# Reshaping a nanobody's interface with a Bacillus HPr domain

The target is an HPr domain-containing protein from Bacillus taeanensis. Its site is a mostly helical surface, with hydrophobic side chains flanked by polar and charged ones. The binder is a 116-residue nanobody, numbered sequentially like the target.

Target sequence: MVYPKFKEEIKMKLEKHFVISEGFYTNRVFDFITLSKSVTSTITFYKDNMKANGKDMVRMMSLFLIVKKGDLISITAEGPNADAVLEEIITL

Starting nanobody: QVQLQESGGGLVQAGGSLRLSCAASGNTSSIKFMGWYRQAPGKEREFVAGIVEDDILYADSVKGRFTISRDNAKNTVYLQMNSLKPEDTAVYYCAAFSESTGKDYWGQGTQVTVSS

The predicted pose of the binder on its target:
Amino acid sequence: MVYPKFKEEIKMKLEKHFVISEGFYTNRVFDFITLSKSVTSTITFYKDNMKANGKDMVRMMSLFLIVKKGDLISITAEGPNADAVLEEIITL
Amino acid sequence: QVQLQESGGGLVQAGGSLRLSCAASGNTSSIKFMGWYRQAPGKEREFVAGIVEDDILYADSVKGRFTISRDNAKNTVYLQMNSLKPEDTAVYYCAAFSESTGKDYWGQGTQVTVSS
């Protein structure tokens, strides 16, 4: 068996989804931004045709102020430790 | 709490201009984001323009035609809308987000109607 090359050590991009529950995601936007600024991975949030880099407050607020219960949010993380970062975001 | 009051809507012919205002009152010192959203009949509310400090974002459909600005002394945000199109017809809502409460606040909306 050949050594597994560190898989895609140059780029590691993972995606997860969650559904907006009643009300509390507006309160959590600062947590998302704070976590996104604390890691080296690039975190991007998506709703429909909108996307926001998690470090970008104006885009994050623009996206999250119009979410409602039942909306689907997609999150991508690209970079080292992307898997762990996505798990932490989801548990916020 | 924060109260938002929009003004400046009305009827205008295509190619015309309107200037919307949104005055914030109450506990305004913790407002981090202010912006404009719009909702046309039968459509979902959509983002138009937003501002955090000096950082500004526009929806692609309004870039180059609309300008958001802020007067911090008056706690007021403006939307200058030029080269208006019938597709811009909507109720325009002002929104704000307060860092201290973690809550968003919305005005009651102002109607903009662009006739051809």
């Amino acid at each position: 068996m050949v050594y597994p090359k560190f898989k895609e050590e140059i780029k590691m991009k993972l995606e997860k989804h969650f559904v907006i529950s009643e009300g509390f995601y507006t309160n959590r936007v600062f947590d998302f931004i704070t976590l996104s600024k604390s890691v080296t991975s690039t975190i991007t949030f998506y709703k429909d045709n909108m996307k926001a880099n998690g470090k970008d407050m104006v885009r994050m607020m623009s996206l999250f102020l119009i979410v409602k219960k039942g909306d689907l949010i997609s999150i991508t993380a690209e970079g080292p430790n992307a898997d762990a970062v996505l798990e932490e975001i989801i548990t916020l | 709490q924060v109260q938002l009051q929009e003004s400046g809507g009305g009827l205008v012919q295509a190619g015309g201009s309107l200037r919307l205002s949104c005055a914030a009152s109450g506990n305004t010192s913790s407002i981090k984001f202010m912006g404009w959203y719009r909702q046309a009949p039968g459509k979902e509310r959509e983002f138009v323009a937003g501002i955090v400090e000096d950082d500004i974002l526009y929806a692609d459909s309004v870039k180059g035609r609309f300008t958001i600005s802020r007067d911090n002394a008056k706690n007021t945000v403006y939307l200058q809308m030029n080269s208006l199109k019938p597709e811009d017809t909507a109720v325009y809502y002002c929104a704000a987000f307060s860092e201290s409460t973690g809550k968003d606040y919305w005005g009651q909306g102002t109607q903009v109607t662009v006739s051809s």

Every structure here, and every verdict on binding, came from computation rather than experiment.

Initially, the nanobody's CDR1 and CDR2 covered target M57, V58, R59, M61 and L65, while CDR3 reached T26, F30 and M61. From the framework, Y37 hydrogen-bonded to the target's S62 backbone and E44 formed a salt bridge with its K68. Each step changed the template, meaning the best design so far, and was compared with it.

## Step 1: I51F/G102L

I51 in CDR2 grazed target V58, and G102 in CDR3 grazed target T26 and N27. Predicted binding by the I51F/G102L variant trailed that of the template. No reliable pose emerged, and either change could have been responsible.

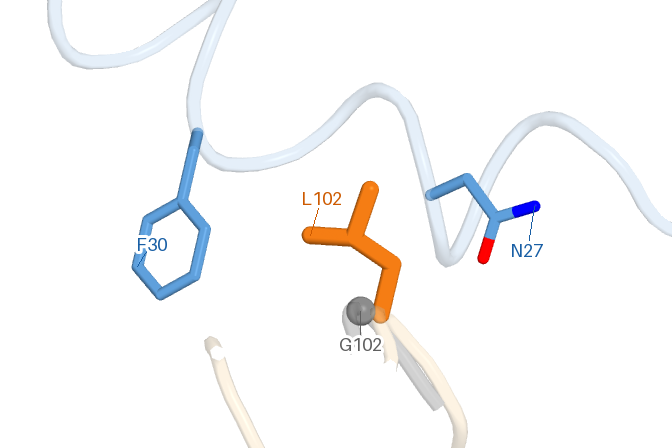
G102L near target N27 and F30, overlaid on the earlier pose, with the old side chain gray, the new one orange and target residues blue. Dashes in these pictures mark polar contacts in a single prediction; only those that persist from model to model count as bonds in the text.

## Step 2: L57Y

The nanobody's L57, in CDR2, rested against target V58 and R59. Introducing L57Y decreased the computed affinity. The variant could not be placed with confidence, perhaps because a rigid ring fitted poorly where leucine had sat.

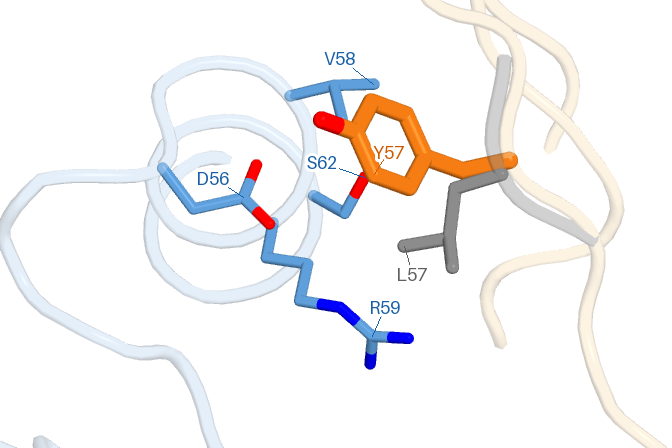
L57Y overlaid on the earlier pose, near target V58 and R59.

## Step 3: G50W

G50 in CDR2 made only glancing contact with target V58. Our model suggested that G50W hindered recognition of the target. Its pose was uncertain, and replacing the smallest residue with the largest may have crowded the interface.

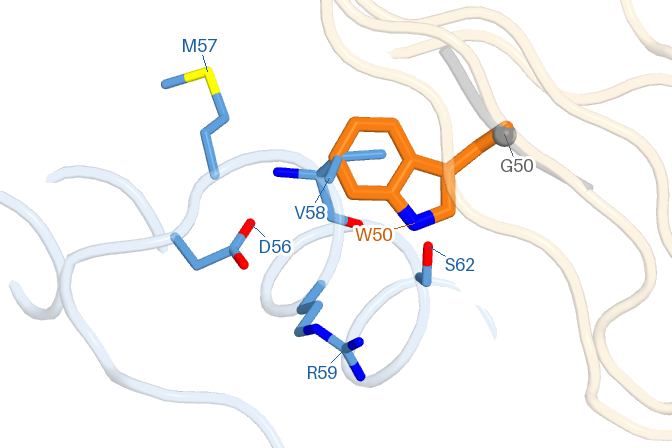
G50W overlaid on the earlier pose, near target M57, V58 and S62.

## Step 4: G50I/I51E

Both changes replaced CDR2 residues that brushed target V58. Next to the template, the G50I/I51E variant was predicted to bind worse, and it lacked a dependable pose. Added bulk at 50 or a charge at the normally inward-facing position 51 could explain this.

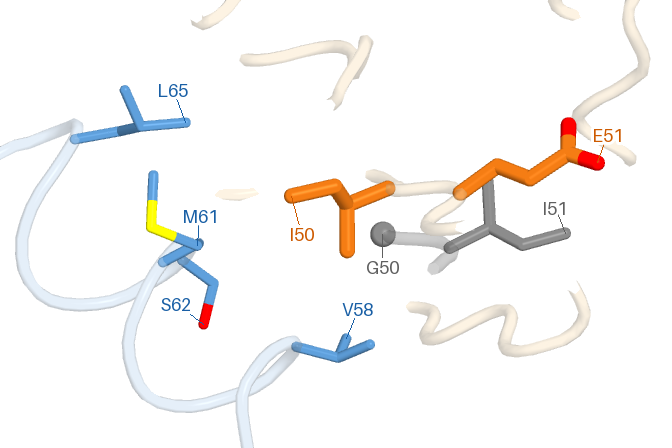
G50I/I51E with target V58, M61, S62 and L65.

## Step 5: V52M/D104A

V52 in CDR2 packed against target M57 and V58. D104 in CDR3 hydrogen-bonded to target T26 and touched T26 and L65. The V52M/D104A pair greatly helped predicted binding, and the variant became the template.

M52 kept valine's partners, while A104 touched only L65. Nanobody E99 and W106 lost contact with target F30 and L65, respectively, so the contacts did not explain the gain. Methionine may have fitted better, or removing a charge beside leucine may have eased burial, but neither change was tested alone.

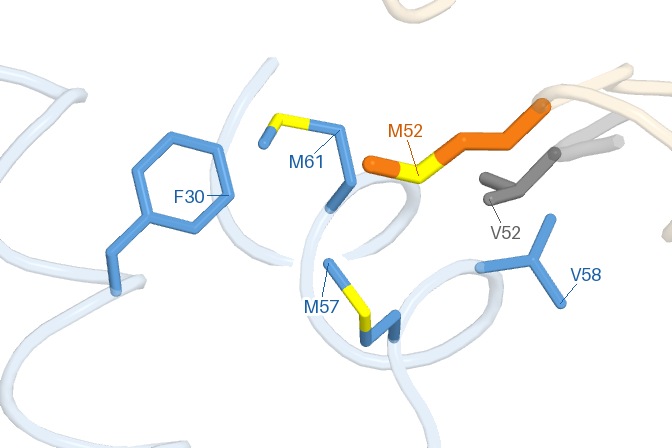
V52M with target F30, M57, V58 and M61.

## Step 6: M52I/G102R

M52 lay against target M57 and V58, and G102 skimmed target T26 and N27. Modelled binding by the M52I/G102R variant fell far short of the template's. With no trustworthy pose, this step alone could not separate the two changes.

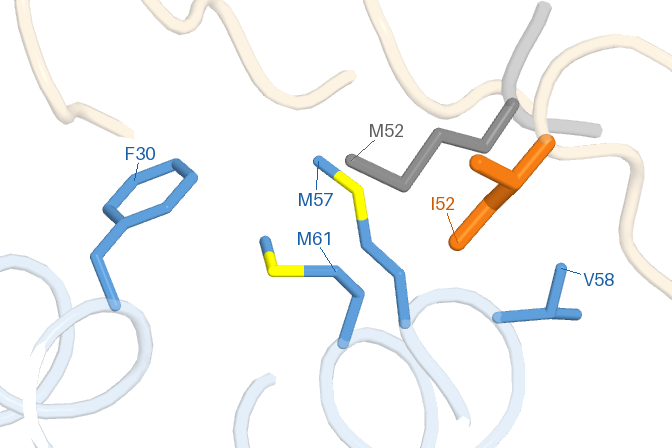
M52I with target F30, M57, V58 and M61.

## Step 7: G102T

Here G102, at the fringe of target T26 and N27, was changed alone. Introducing G102T left the predicted affinity essentially unchanged, and the template was retained. Threonine packed against target N27, but nanobody A104 lost target L65, so the effects may have cancelled.

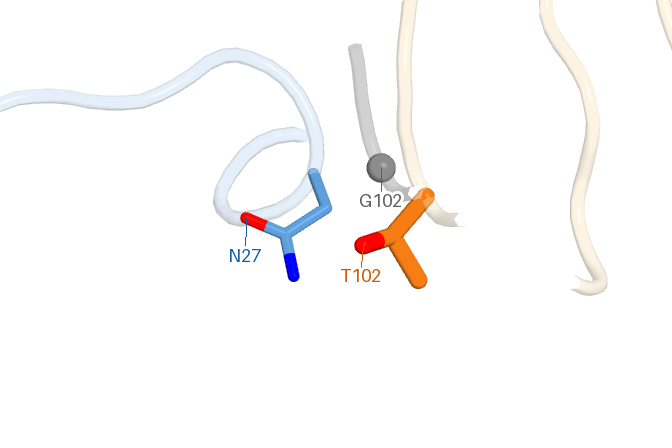
G102T beside target N27.

## Step 8: L57M

The nanobody's L57 still leaned on target V58 and R59. Our model suggested that L57M had little effect on recognition, so leucine stayed. Methionine touched the same two residues, as might be expected of a flexible, nonpolar side chain of similar size.

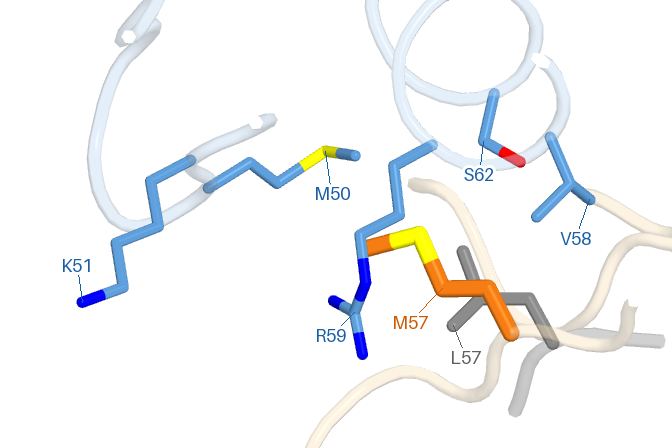
L57M with target M50, V58, R59 and S62.

## Step 9: F97L

F97 in CDR3 spanned target T26, N27, F30, M61 and L65. Next to the template, the F97L variant was predicted to bind far worse. Leucine held only M61 and L65, although nanobody E99 regained target F30. The likely cost was that position 97 no longer bridged the two helical parts of the site.

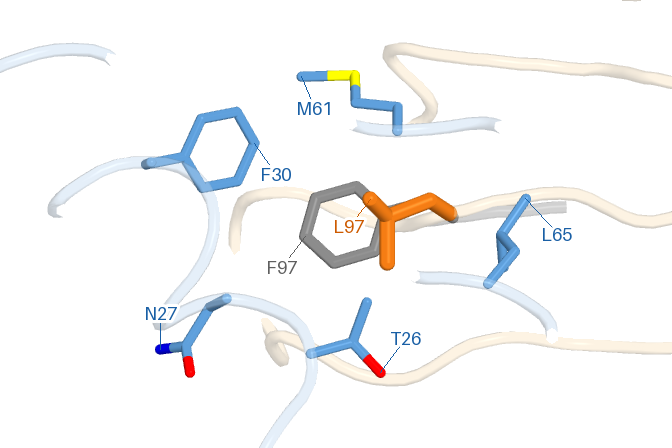
F97L with target T26, N27, F30, M61 and L65.

## Step 10: G102R

G102, with its faint contacts to target T26 and N27, was replaced by arginine alone. The G102R change helped predicted binding and entered the template.

R102 packed against target N27, hydrogen-bonded to its backbone and formed a salt bridge with target D31. Nanobody F97 traded target N27 for V29, and E99 touched target F30. Arginine's reach and positive charge probably supplied what threonine could not. This also pointed to M52I as the liability in step 6.

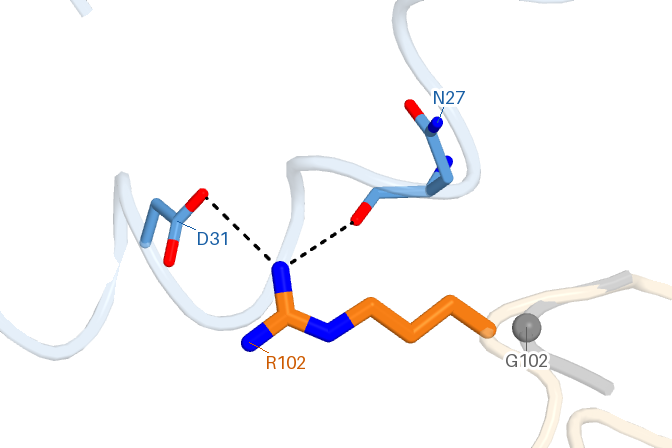
G102R with target N27 and D31.

## Step 11: G50L/F97L

G50 lay at the edge of target V58, while F97 now covered target T26, V29, F30, M61 and L65. Computed binding by the G50L/F97L variant trailed that of the template.

L50 reached target V58, M61 and S62, while L97 lost V29 and L65. Nanobody R102 gained target F30, but F33 gave up V58, S62 and L65 and picked up M57. The leucine at 50 may have displaced F33, though F97L had already been unfavorable alone.

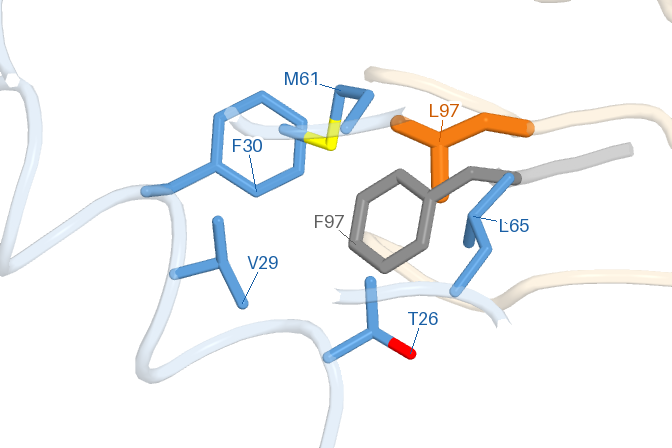
F97L with target T26, V29, F30, M61 and L65.

## Step 12: L57F

The nanobody's L57 remained against target V58 and R59. Introducing L57F sharply decreased the predicted affinity and left no credible pose. Since phenylalanine lacks tyrosine's hydroxyl, the ring itself was the likely problem in step 2 as well.

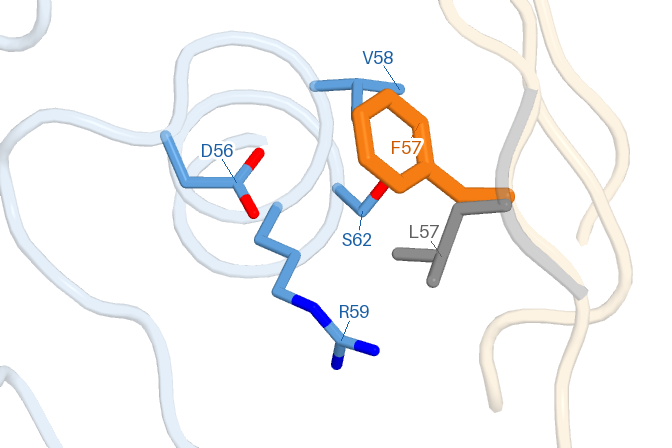
L57F overlaid on the earlier pose, near target V58 and R59.

## Step 13: K32F/M52F

K32 in CDR1 now touched target F30, and M52 contacted target F30, M57, V58 and M61. Our model suggested that K32F/M52F hindered recognition.

F32 reached F30, M57 and M61, but F52 kept only M57 and V58. Nanobody R102 gained target F30, while F97 lost L65. The two new rings may have competed for space that methionine had filled more comfortably.

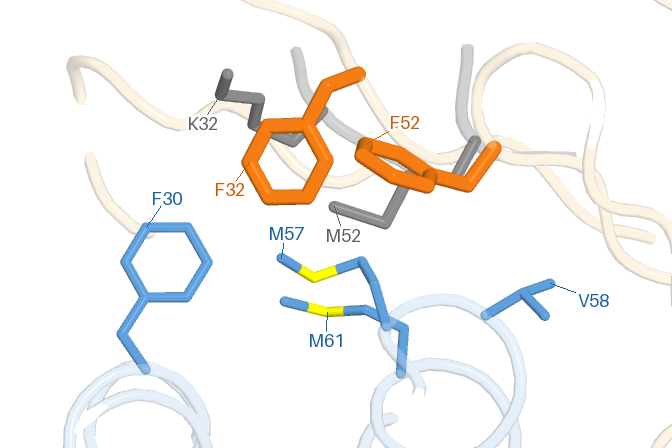
K32F/M52F with target F30, M57, V58 and M61.

## Step 14: F33L/A95I

F33 in CDR1 sat against target V58, M61, S62 and L65, while A95 in CDR3 just reached L65. Next to the template, the F33L/A95I variant was expected to bind much worse. No convincing pose was found. Losing a central ring or crowding position 95 could each have been the cause.

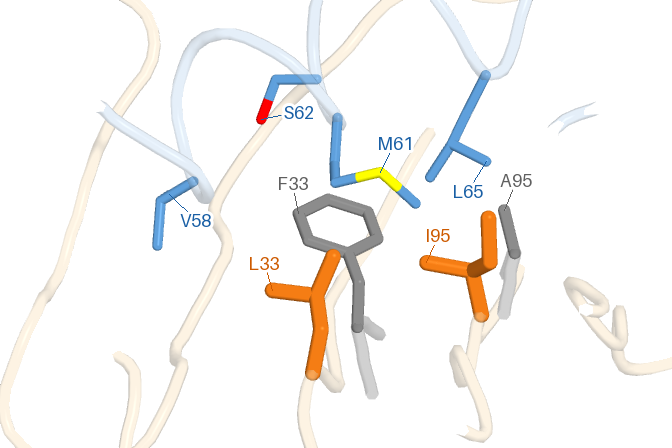
F33L/A95I with target V58, M61, S62 and L65.

## Step 15: M52L/L57Y

M52 packed against target F30, M57, V58 and M61, and the nanobody's L57 against target V58 and R59. The M52L/L57Y pair severely hurt predicted binding, and the pose was unresolved. Tyrosine had already fared poorly at 57, so leucine's share at 52 remained unclear.

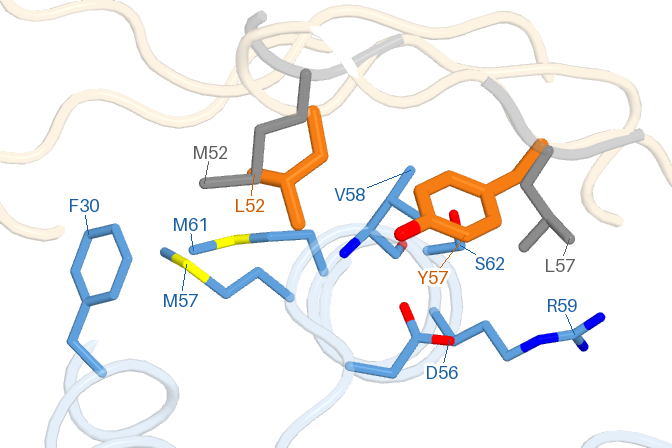
M52L/L57Y overlaid on the earlier pose, near target F30, M57, V58 and R59.

## Step 16: F33Y/F97I

F33 contacted target V58, M61, S62 and L65, and F97 contacted target T26, V29, F30, M61 and L65. Predicted binding by the F33Y/F97I variant surpassed that of the template, and both changes were kept.

Y33 preserved the ring's contacts and added a hydrogen bond to S62. I97 lost V29 but, unlike leucine in either earlier variant, held T26, F30, M61 and L65 together. Nanobody A95 packed against target L65, and R102 gained target F30 and a backbone-to-backbone hydrogen bond with N27, while M52 lost F30. Added hydrogen bonding with little loss of packing plausibly explained the gain, though neither change was isolated.

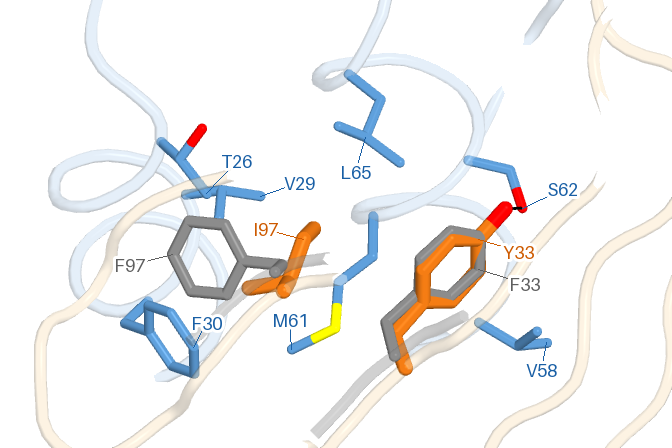
F33Y/F97I with target T26, F30, M61, S62 and L65.

## The resulting design: F33Y/V52M/F97I/G102R/D104A

This was the best design overall, with a confidently modelled interface and far better predicted binding than the starting nanobody.

Final nanobody: QVQLQESGGGLVQAGGSLRLSCAASGNTSSIKYMGWYRQAPGKEREFVAGIMEDDILYADSVKGRFTISRDNAKNTVYLQMNSLKPEDTAVYYCAAISESTRKAYWGQGTQVTVSS

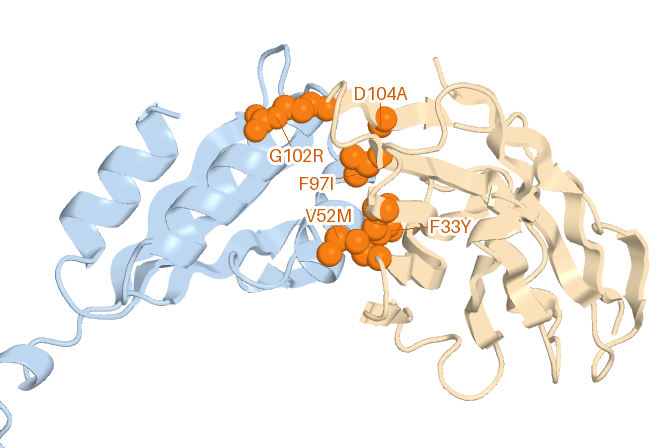
The final complex, with the target pale blue, the nanobody pale orange and the changed side chains as orange spheres.

## What this target wants from a binder

The predictions favored hydrophobic coverage of target F30, M57, V58, M61 and L65, edged by polar contacts. On the nanobody, that meant an aromatic ring at 33, with tyrosine able to bond to target S62, and flexible methionine at 52. Position 97 suited phenylalanine or isoleucine, which linked target T26 and F30 to M61 and L65. Leucine or methionine served at 57, and alanine at 104 was favored alongside M52.

The clearest single predicted gain came from arginine at 102, reaching target N27 and D31. Framework Y37 and E44, never varied, kept their bonds to target S62 and K68.

The predictions argued against aromatic rings at 57, leucine at 97 and bulky replacements for G50. They also disfavored replacing M52 or I51, although those changes were only tested in pairs.